# Nanobody replacements against a Prevotella diphosphokinase

The starting design was a 120-residue nanobody (VHH) against 2-amino-4-hydroxy-6-hydroxymethyldihydropteridine diphosphokinase from an unclassified Prevotella. All structures and outcomes here were computed, and none was tested experimentally.

Target: MDIHNIILSLASNCQQQENLAEAQKRLDQVLFDLNYTEIIWTKPYKCSTSENNNHSTDDCTSPLYVNQLLYARTTLTIEELNSTLKQIEQEMGRTPQAKSHGIVPIDLDLMKYDTTRFHLNDWERPYIKTLLL

Starting design: EVQLVESGGGLVQAGGSLRLSCAASGFTFSILQMTWYRQAPGKEREWVAAIRDGGSTAYADSVKGRFTISRDNSKNTVYLQMNSLKPEDTAVYYCNVIYQPSDSSVGSYWGQGTQVTVSS

Here is the predicted structure of the unmutated complex.
Amino acid sequence: MDIHNIILSLASNCQQQENLAEAQKRLDQVLFDLNYTEIIWTKPYKCSTSENNNHSTDDCTSPLYVNQLLYARTTLTIEELNSTLKQIEQEMGRTPQAKSHGIVPIDLDLMKYDTTRFHLNDWERPYIKTLLL
Amino acid sequence: EVQLVESGGGLVQAGGSLRLSCAASGFTFSILQMTWYRQAPGKEREWVAAIRDGGSTAYADSVKGRFTISRDNSKNTVYLQMNSLKPEDTAVYYCNVIYQPSDSSVGSYWGQGTQVTVSS
């Protein structure tokens, strides 16, 4: 059994501080040597573009996201860890109904497991680069 | 109700040994791994060692070669044999159980802790 270094991404667009705190509490129970980054607020992608200078009320009325990275260690496998993240999301209210209304109580993604990266397109986003340690 | 009971803590001189036990009961699901953590006053909780139900183990660098984790699966009990104890090992030692139901996420339960004090 090996110890693995991981990076998780946490994001929320509703009750953002409360939902981040609850996710942190749950992660603290299953991971060790945790280091949380500062948070950063971002607009949904469409709201951050101004190509036609026409503000869509649907895109611009979408809630802001709070974003955070977590550096931690684990003895869990990739499969066990992803299953745990999915369960936390479901327990915190990630439902088909919430998704259909654009509501994300919490989004938890495994970004890196030892030297293996996931979600490669996200690594180029400015807020990810800002939060990386 | 799930219960984890640590025992075997106490006061010991530097260079001495202690054996901790953690008995787990009240489970209706399979235990994936058992883990020892420790927390010294004013410090963050530190991961120490873990053992899976198959017997594989991992250790923090600070305890490798001095501590040995072992498990009796018939009793759902984990042990921590602590040798060559140092004053820096002084802490409350907590038992943690990671469980995984057959089709659910990994869950976690914690014991109340047992005090280990290593005098210089």
């Amino acid at each position: 059994m090996d110890i693995h270094n991981i990076i998780l991404s946490l994001a929320s667009n509703c009750q953002q501080q409360e939902n981040l705190a609850e996710a942190q509490k749950r992660l603290d129970q299953v991971l060790f040597d945790l280091n949380y980054t500062e948070i950063i607020w971002t607009k949904p992608y469409k709201c951050s573009t101004s190509e036609n200078n026409n503000h869509s009320t649907d895109d611009c009325t979408s809630p802001l996201y709070v974003n955070q990275l977590l550096y931690a260690r684990t003895t869990l496998t990739i499969e066990e860890l992803n299953s745990t993240l999915k369960q936390i999301e479901q327990e915190m209210g990630r439902t088909p109904q919430a998704k259909s209304h654009g509501i994300v109580p919490i989004d938890l993604d495994l970004m890196k497991y030892d030297t293996t990266r996931f979600h490669l397109n996200d690594w180029e986003r400015p807020y990810i680069k800002t939060l990386l340690l | 109700e799930v219960q984890l009971v640590e025992s075997g803590g106490g006061l010991v001189q530097a260079g001495g040994s202690l054996r901790l036990s953690c008995a787990a009961s009240g489970f209706t699901f399979s235990i994936l791994q058992m883990t020892w953590y420790r927390q010294a006053p004013g410090k963050e909780r530190e991961w120490v060692a873990a053992i899976r139900d198959g017997g594989s183990t991992a250790y923090a660098d600070s305890v490798k070669g001095r501590f040995t984790i072992s498990r009796d699966n018939s009793k759902n009990t984990v042990y921590l044999q602590m040798n060559s104890l140092k004053p820096e090992d002084t802490a409350v030692y907590y038992c943690n159980v990671i469980y995984q139901p057959s089709d659910s996420s990994v869950g976690s339960y914690w014991g109340q802790g047992t005090q280990v004090t290593v005098s210089s």

Numbering is sequential along each chain, without an antibody scheme. In CDR2, Arg52 formed a salt bridge with target Glu80, hydrogen-bonded to the Thr75 backbone and lay against Met1. Binder Ser56 and Ala58 also met target Met1, with Ala58 reaching Ile3, while CDR1 Gln33 hydrogen-bonded to target Thr75. From the framework, Trp47 covered target Ile3, Phe32 and Thr75, Arg45 hydrogen-bonded to the Asp28 backbone, and Trp110 to Gln29. In CDR3, Ile98, Ser105 and Ser108 met target Val30, Gln87 and Gln29, respectively.

Each mutant was made from the best design so far and compared with it. Replacements were carried forward only where stated.

1. For this binder, I51D, T57S and S108A together were predicted to hinder binding severely. Ile51 and Thr57 had only grazed target Met1, whereas Ser108 had hydrogen-bonded to the backbone of target Gln29. The mutant could not be placed reliably. Position 51 usually faces a nanobody's core, so a charge there may have disturbed CDR2, though it was not tested alone.

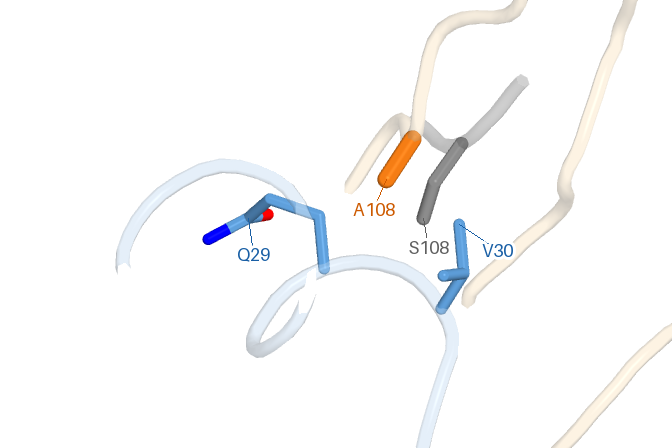
S108A laid onto the earlier pose near target Gln29 and Val30, with the old side chain gray, the new one orange and target residues blue. The close-ups each come from a single predicted structure, whose polar contacts are dashed; the text goes by what most predictions agree on, which may be fewer bonds.

2. The predicted binding verdict for S108A alone was steady. Alanine gave up the hydrogen bond and only brushed target Gln29 and Val30, while binder Leu32 gained contact with target Glu80. The serine hydroxyl appeared dispensable, which pointed to the other replacements in the first mutant's decline.

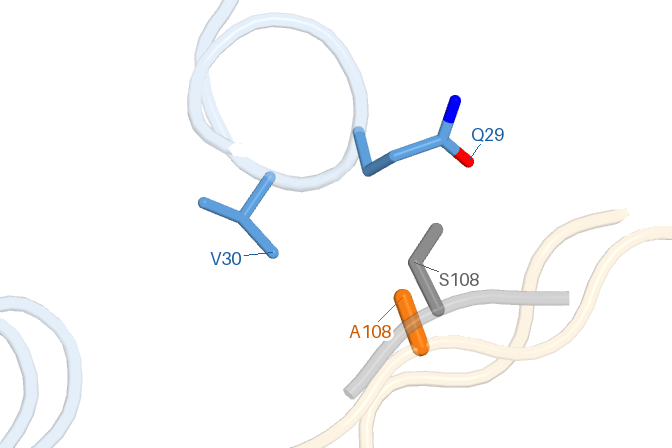
S108A beside target Gln29 and Val30.

3. According to the prediction, L32R, A58L and S108N made the binder far worse at holding the target. Leu32 had lacked a steady partner, Ala58 had fitted against target Met1 and Ile3, and Ser108 against Gln29. Leucine may have been too bulky at 58, but without a dependable pose the cause remained open.

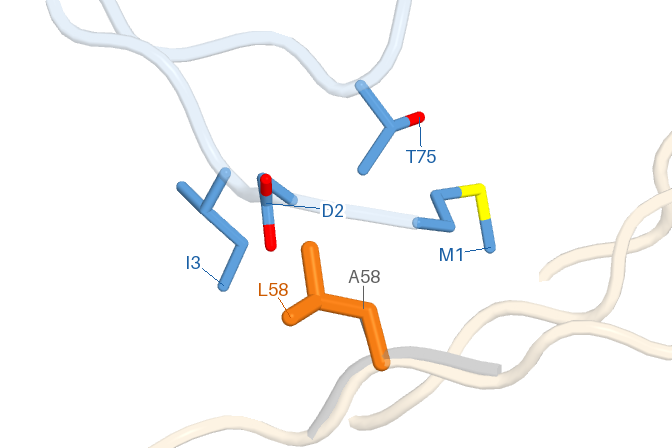
A58L laid onto the earlier pose, near target Met1, Ile3 and Thr75.

4. With R52Y, S105T and V106Q in the binder, the complex was expected to be much less stable. No convincing arrangement emerged. Ser105 had rested on target Gln87 and Val106 had made only glancing contact, while Arg52 had paired with target Glu80. Tyrosine cannot supply that positive charge, a plausible source of the loss.

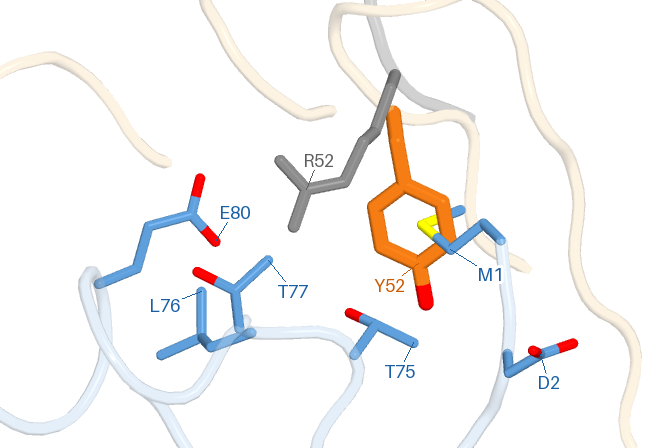
R52Y laid onto the earlier pose, near target Met1, Thr75 and Glu80.

5. For this binder, R52K, Y59F and V106I were predicted to hinder binding greatly. Tyr59 and Val106 had hardly touched the target, and the mutant's placement was uncertain. Lysine kept the charge at 52 but perhaps could not engage target Glu80 and the Thr75 backbone together, as arginine's branched tip had.

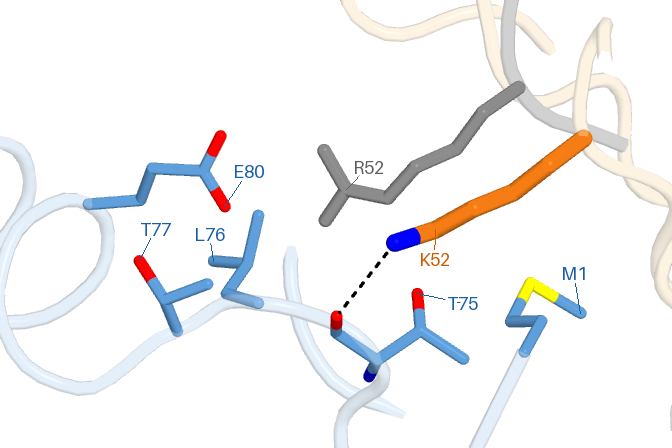
R52K with target Met1, Thr75 and Glu80.

6. The computed binding verdict for I51Y was that it worsened. Isoleucine had skimmed target Met1, and tyrosine found no lasting contact. The pose shifted, and binder Ser108 lost its hydrogen bond and packing with target Gln29. This suggested that Ile51 mattered indirectly, by supporting the binder's shape.

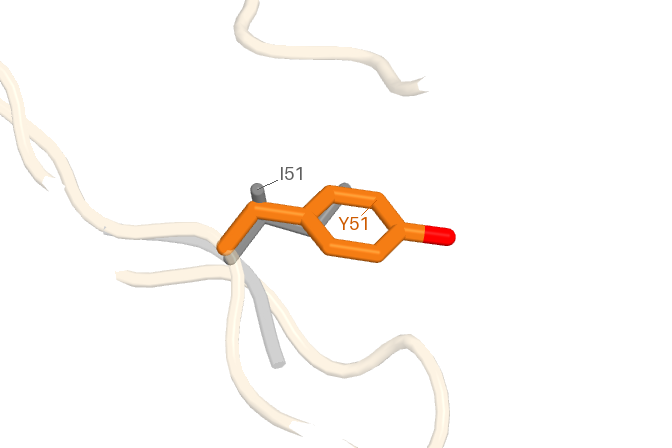
I51Y, with the old binder laid onto the new pose.

7. According to the prediction, L32V, S56T and S108T left the binder no better or worse at holding the target. Position 32 still had no steady partner, and Thr56 kept the contact with target Met1. Thr108 lost the hydrogen bond but lay against target Gln29 and Val30, and binder Val106 gained packing with target Ser83. These conservative changes seemed easily accommodated.

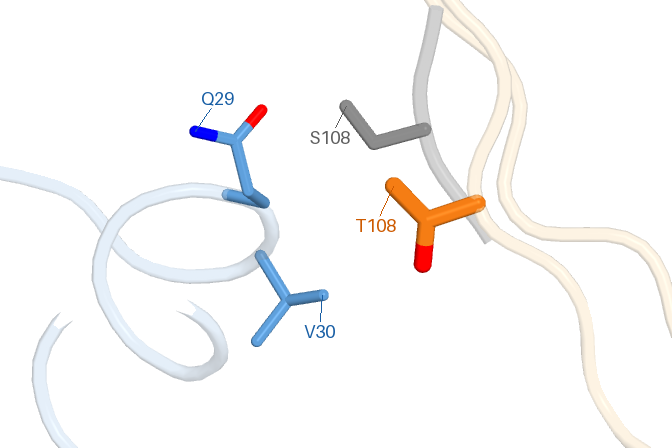
S108T beside target Gln29 and Val30.

8. Once the binder acquired S105G, the complex was predicted to be more stable. Serine had rested against target Gln87, whereas glycine hydrogen-bonded to it through its own backbone. Glycine's flexibility probably let the loop approach differently. S105G was carried forward.

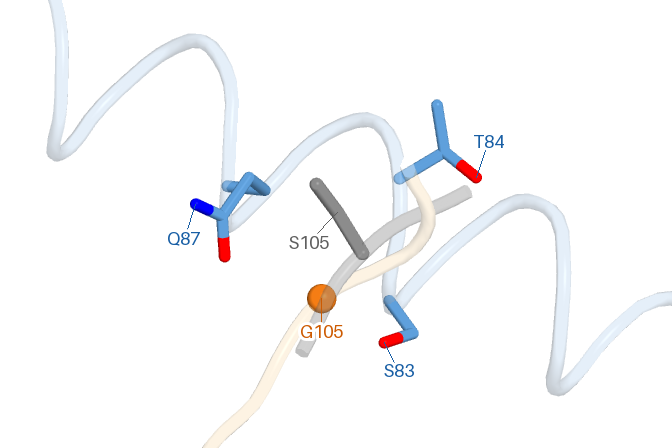
S105G with target Ser83, Thr84 and Gln87.

9. For this binder, D103S, S104G and V106I were modelled as binding-neutral. Position 103 stayed without a partner, and 104 remained at the edge of target Gln87. Val106 had leaned on target Thr84, whereas Ile106 lay against Glu80 and its backbone hydrogen-bonded to Gln87. Binder Ser56 and Ala58 also picked up packing, with no net benefit.

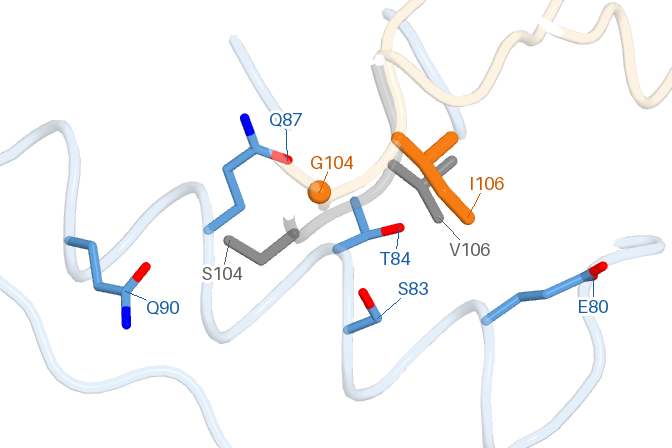
V106I and S104G with target Glu80, Thr84 and Gln87.

10. The verdict on L32Q was that predicted binding worsened. In the best design so far, Leu32 lay against target Glu80, and glutamine did not hold that contact. Losing it probably explained the cost. Valine had been tolerated in mutant 7, when there was no such contact to lose.

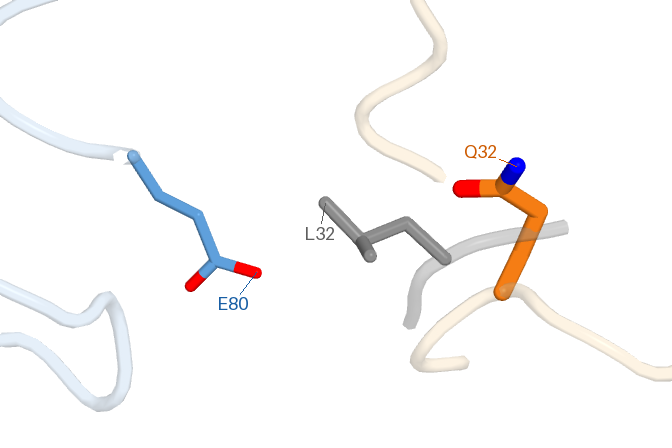
L32Q near target Glu80.

11. According to the prediction, I98L, G107R and S108A made the binder better at holding the target. Where Gly107 had had no partner, arginine formed a salt bridge with target Glu91. Leu98, like the isoleucine, touched only lightly, and Ala108 kept packing against target Gln29 without the hydrogen bond. Binder Ser104 gained a hydrogen bond to target Gln87, and Val106 now lay against target Leu76 and Glu80, its backbone bonding to Thr84. The new charge pair was the likeliest contributor, but no mutant isolated it. All three replacements were carried forward.

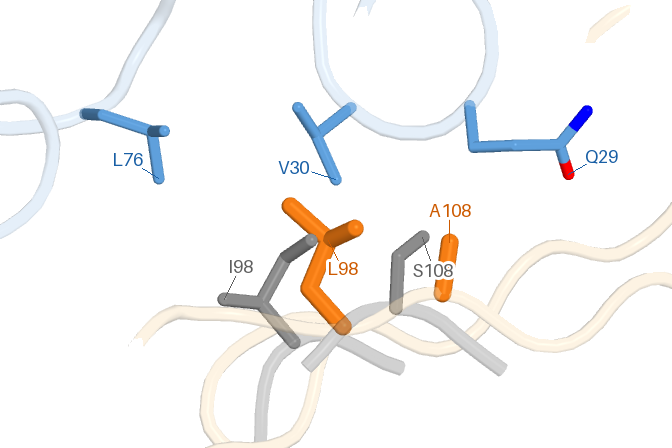
S108A and I98L with target Gln29, Val30 and Leu76.

12. With D103S added, the complex was expected to be about as stable as before. Neither aspartate nor serine contacted the target consistently, so the charge here seemed unimportant.

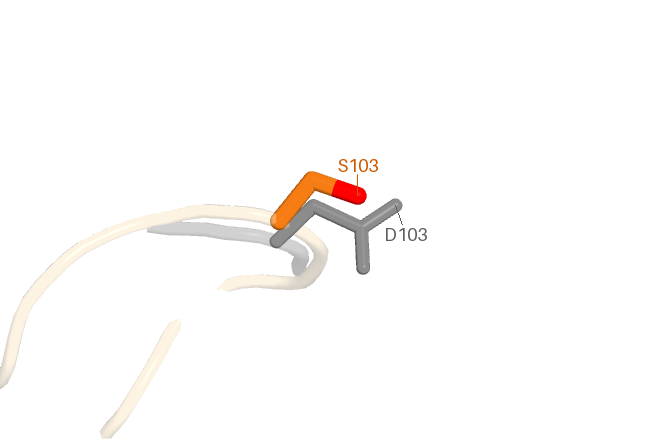
D103S, with no target residue close enough to draw.

13. For this binder, R52H, Q100Y and V106T were predicted to hinder binding sharply. His52 still met target Met1 but lost both the Glu80 salt bridge and the Thr75 hydrogen bond. Position 100 stayed peripheral. Thr106 traded packing against target Leu76 and Glu80 for packing and further hydrogen bonding with Thr84, and binder Ser104 lost its bond to Gln87. Every mutant lacking Arg52 had fared far worse, suggesting an anchor, although each had also altered Val106.

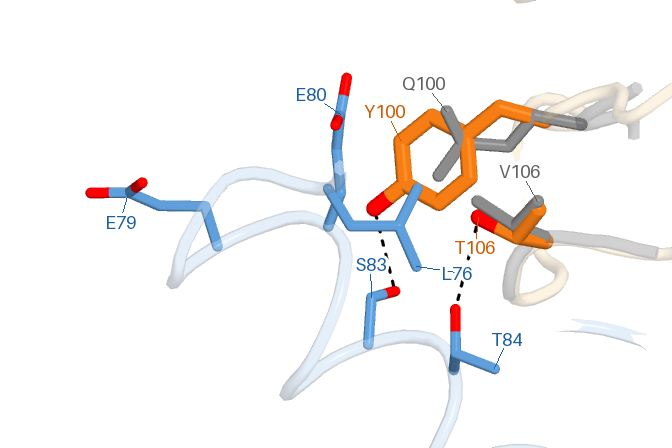
V106T and Q100Y with target Leu76, Glu80, Ser83 and Thr84.

14. The computed binding verdict for Q100R, S104N and V106K was much worse. Arg100 remained marginal, Asn104 lost serine's hydrogen bond to target Gln87, and binder Ala108 lost its packing with target Gln29. Lys106 formed a salt bridge with target Glu80 but gave up valine's packing and backbone bond. A new charge pair apparently could not compensate, perhaps because binder Arg52 already served Glu80.

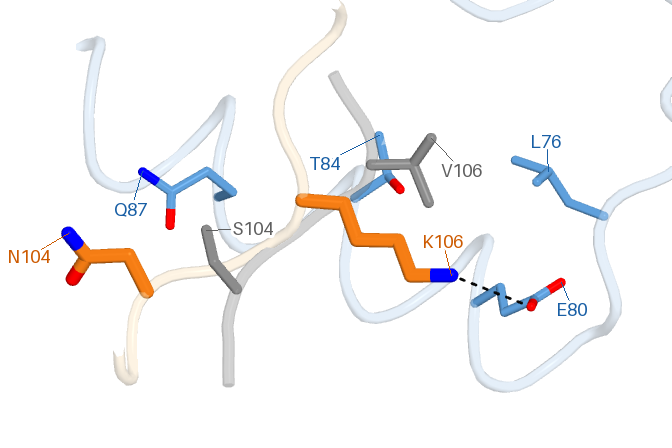
V106K and S104N with target Leu76, Glu80, Thr84 and Gln87.

15. According to the prediction, P101T made the binder no better or worse at holding the target. Neither residue had a steady partner. The hydrogen bond from binder Ser104 to target Gln87 disappeared, suggesting that it contributed little by itself.

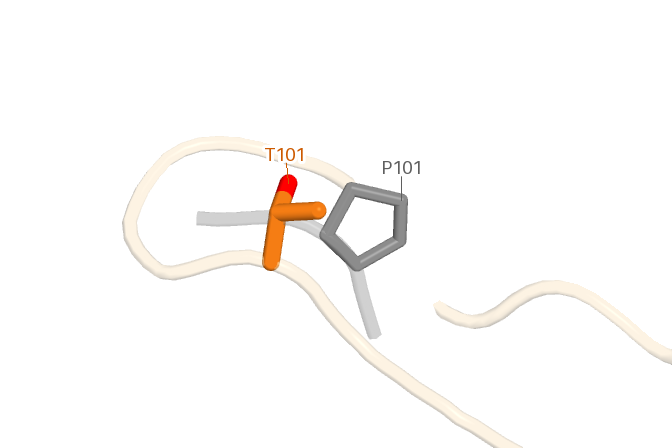
P101T, with no target residue near enough to show.

16. Given N96G, L98I and G105L, the modelled complex was less stable. Gly96 lost a faint contact with target Gln29, and position 98 still touched lightly. Gly105 had by now only skirted the target, whereas leucine lay against Ser83, Lys86 and Gln87. Binder Tyr37 gained a hydrogen bond to the target Leu31 backbone, but Ser104 lost its bond, and Val106 left target Leu76 and moved its backbone bond from Thr84 to Ser83. Bulk at 105 may have displaced the loop, or glycine at 96 may have loosened its base.

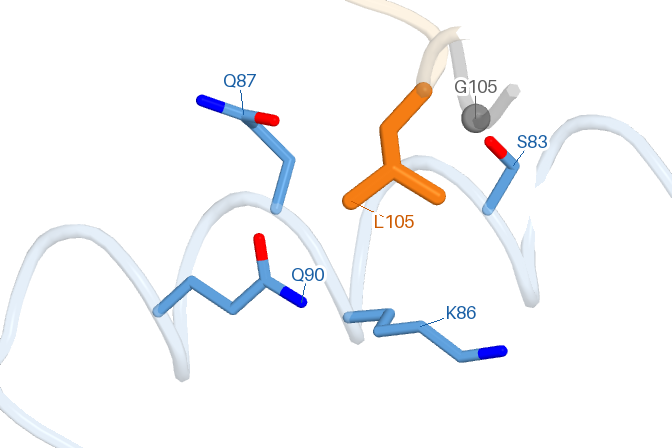
G105L near target Ser83, Lys86 and Gln87, with the old binder laid onto the new pose.

The best design overall was mutant 11, carrying I98L, S105G, G107R and S108A. It was predicted to bind far better than the start, with a confidently modelled interface.

Final design: EVQLVESGGGLVQAGGSLRLSCAASGFTFSILQMTWYRQAPGKEREWVAAIRDGGSTAYADSVKGRFTISRDNSKNTVYLQMNSLKPEDTAVYYCNVLYQPSDSGVRAYWGQGTQVTVSS

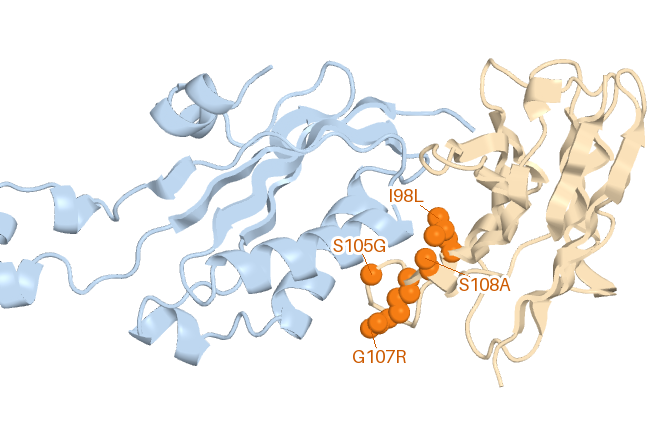
The final complex, with the target pale blue, the binder pale orange and side chains changed from the start as orange spheres.

The predictions favored a binder with arginine at 52, spanning target Glu80 and the Thr75 backbone, and small residues at 56 and 58 beside target Met1 and Ile3. Binder Gln33, Arg45 and Trp110 supplied hydrogen bonds and Trp47 aromatic packing, though none was varied. In CDR3, they favored glycine at 105, a branched hydrophobic residue at 106 and, as part of a combined change, arginine at 107 facing target Glu91. Positions 101, 103 and 108 tolerated small substitutes. The predictions disfavored tyrosine in place of Ile51 and glutamine in place of Leu32. On the less certain evidence of combined replacements, they also argued against losing Arg52, placing charge at 51 or 106, and adding bulk at 58 or 105.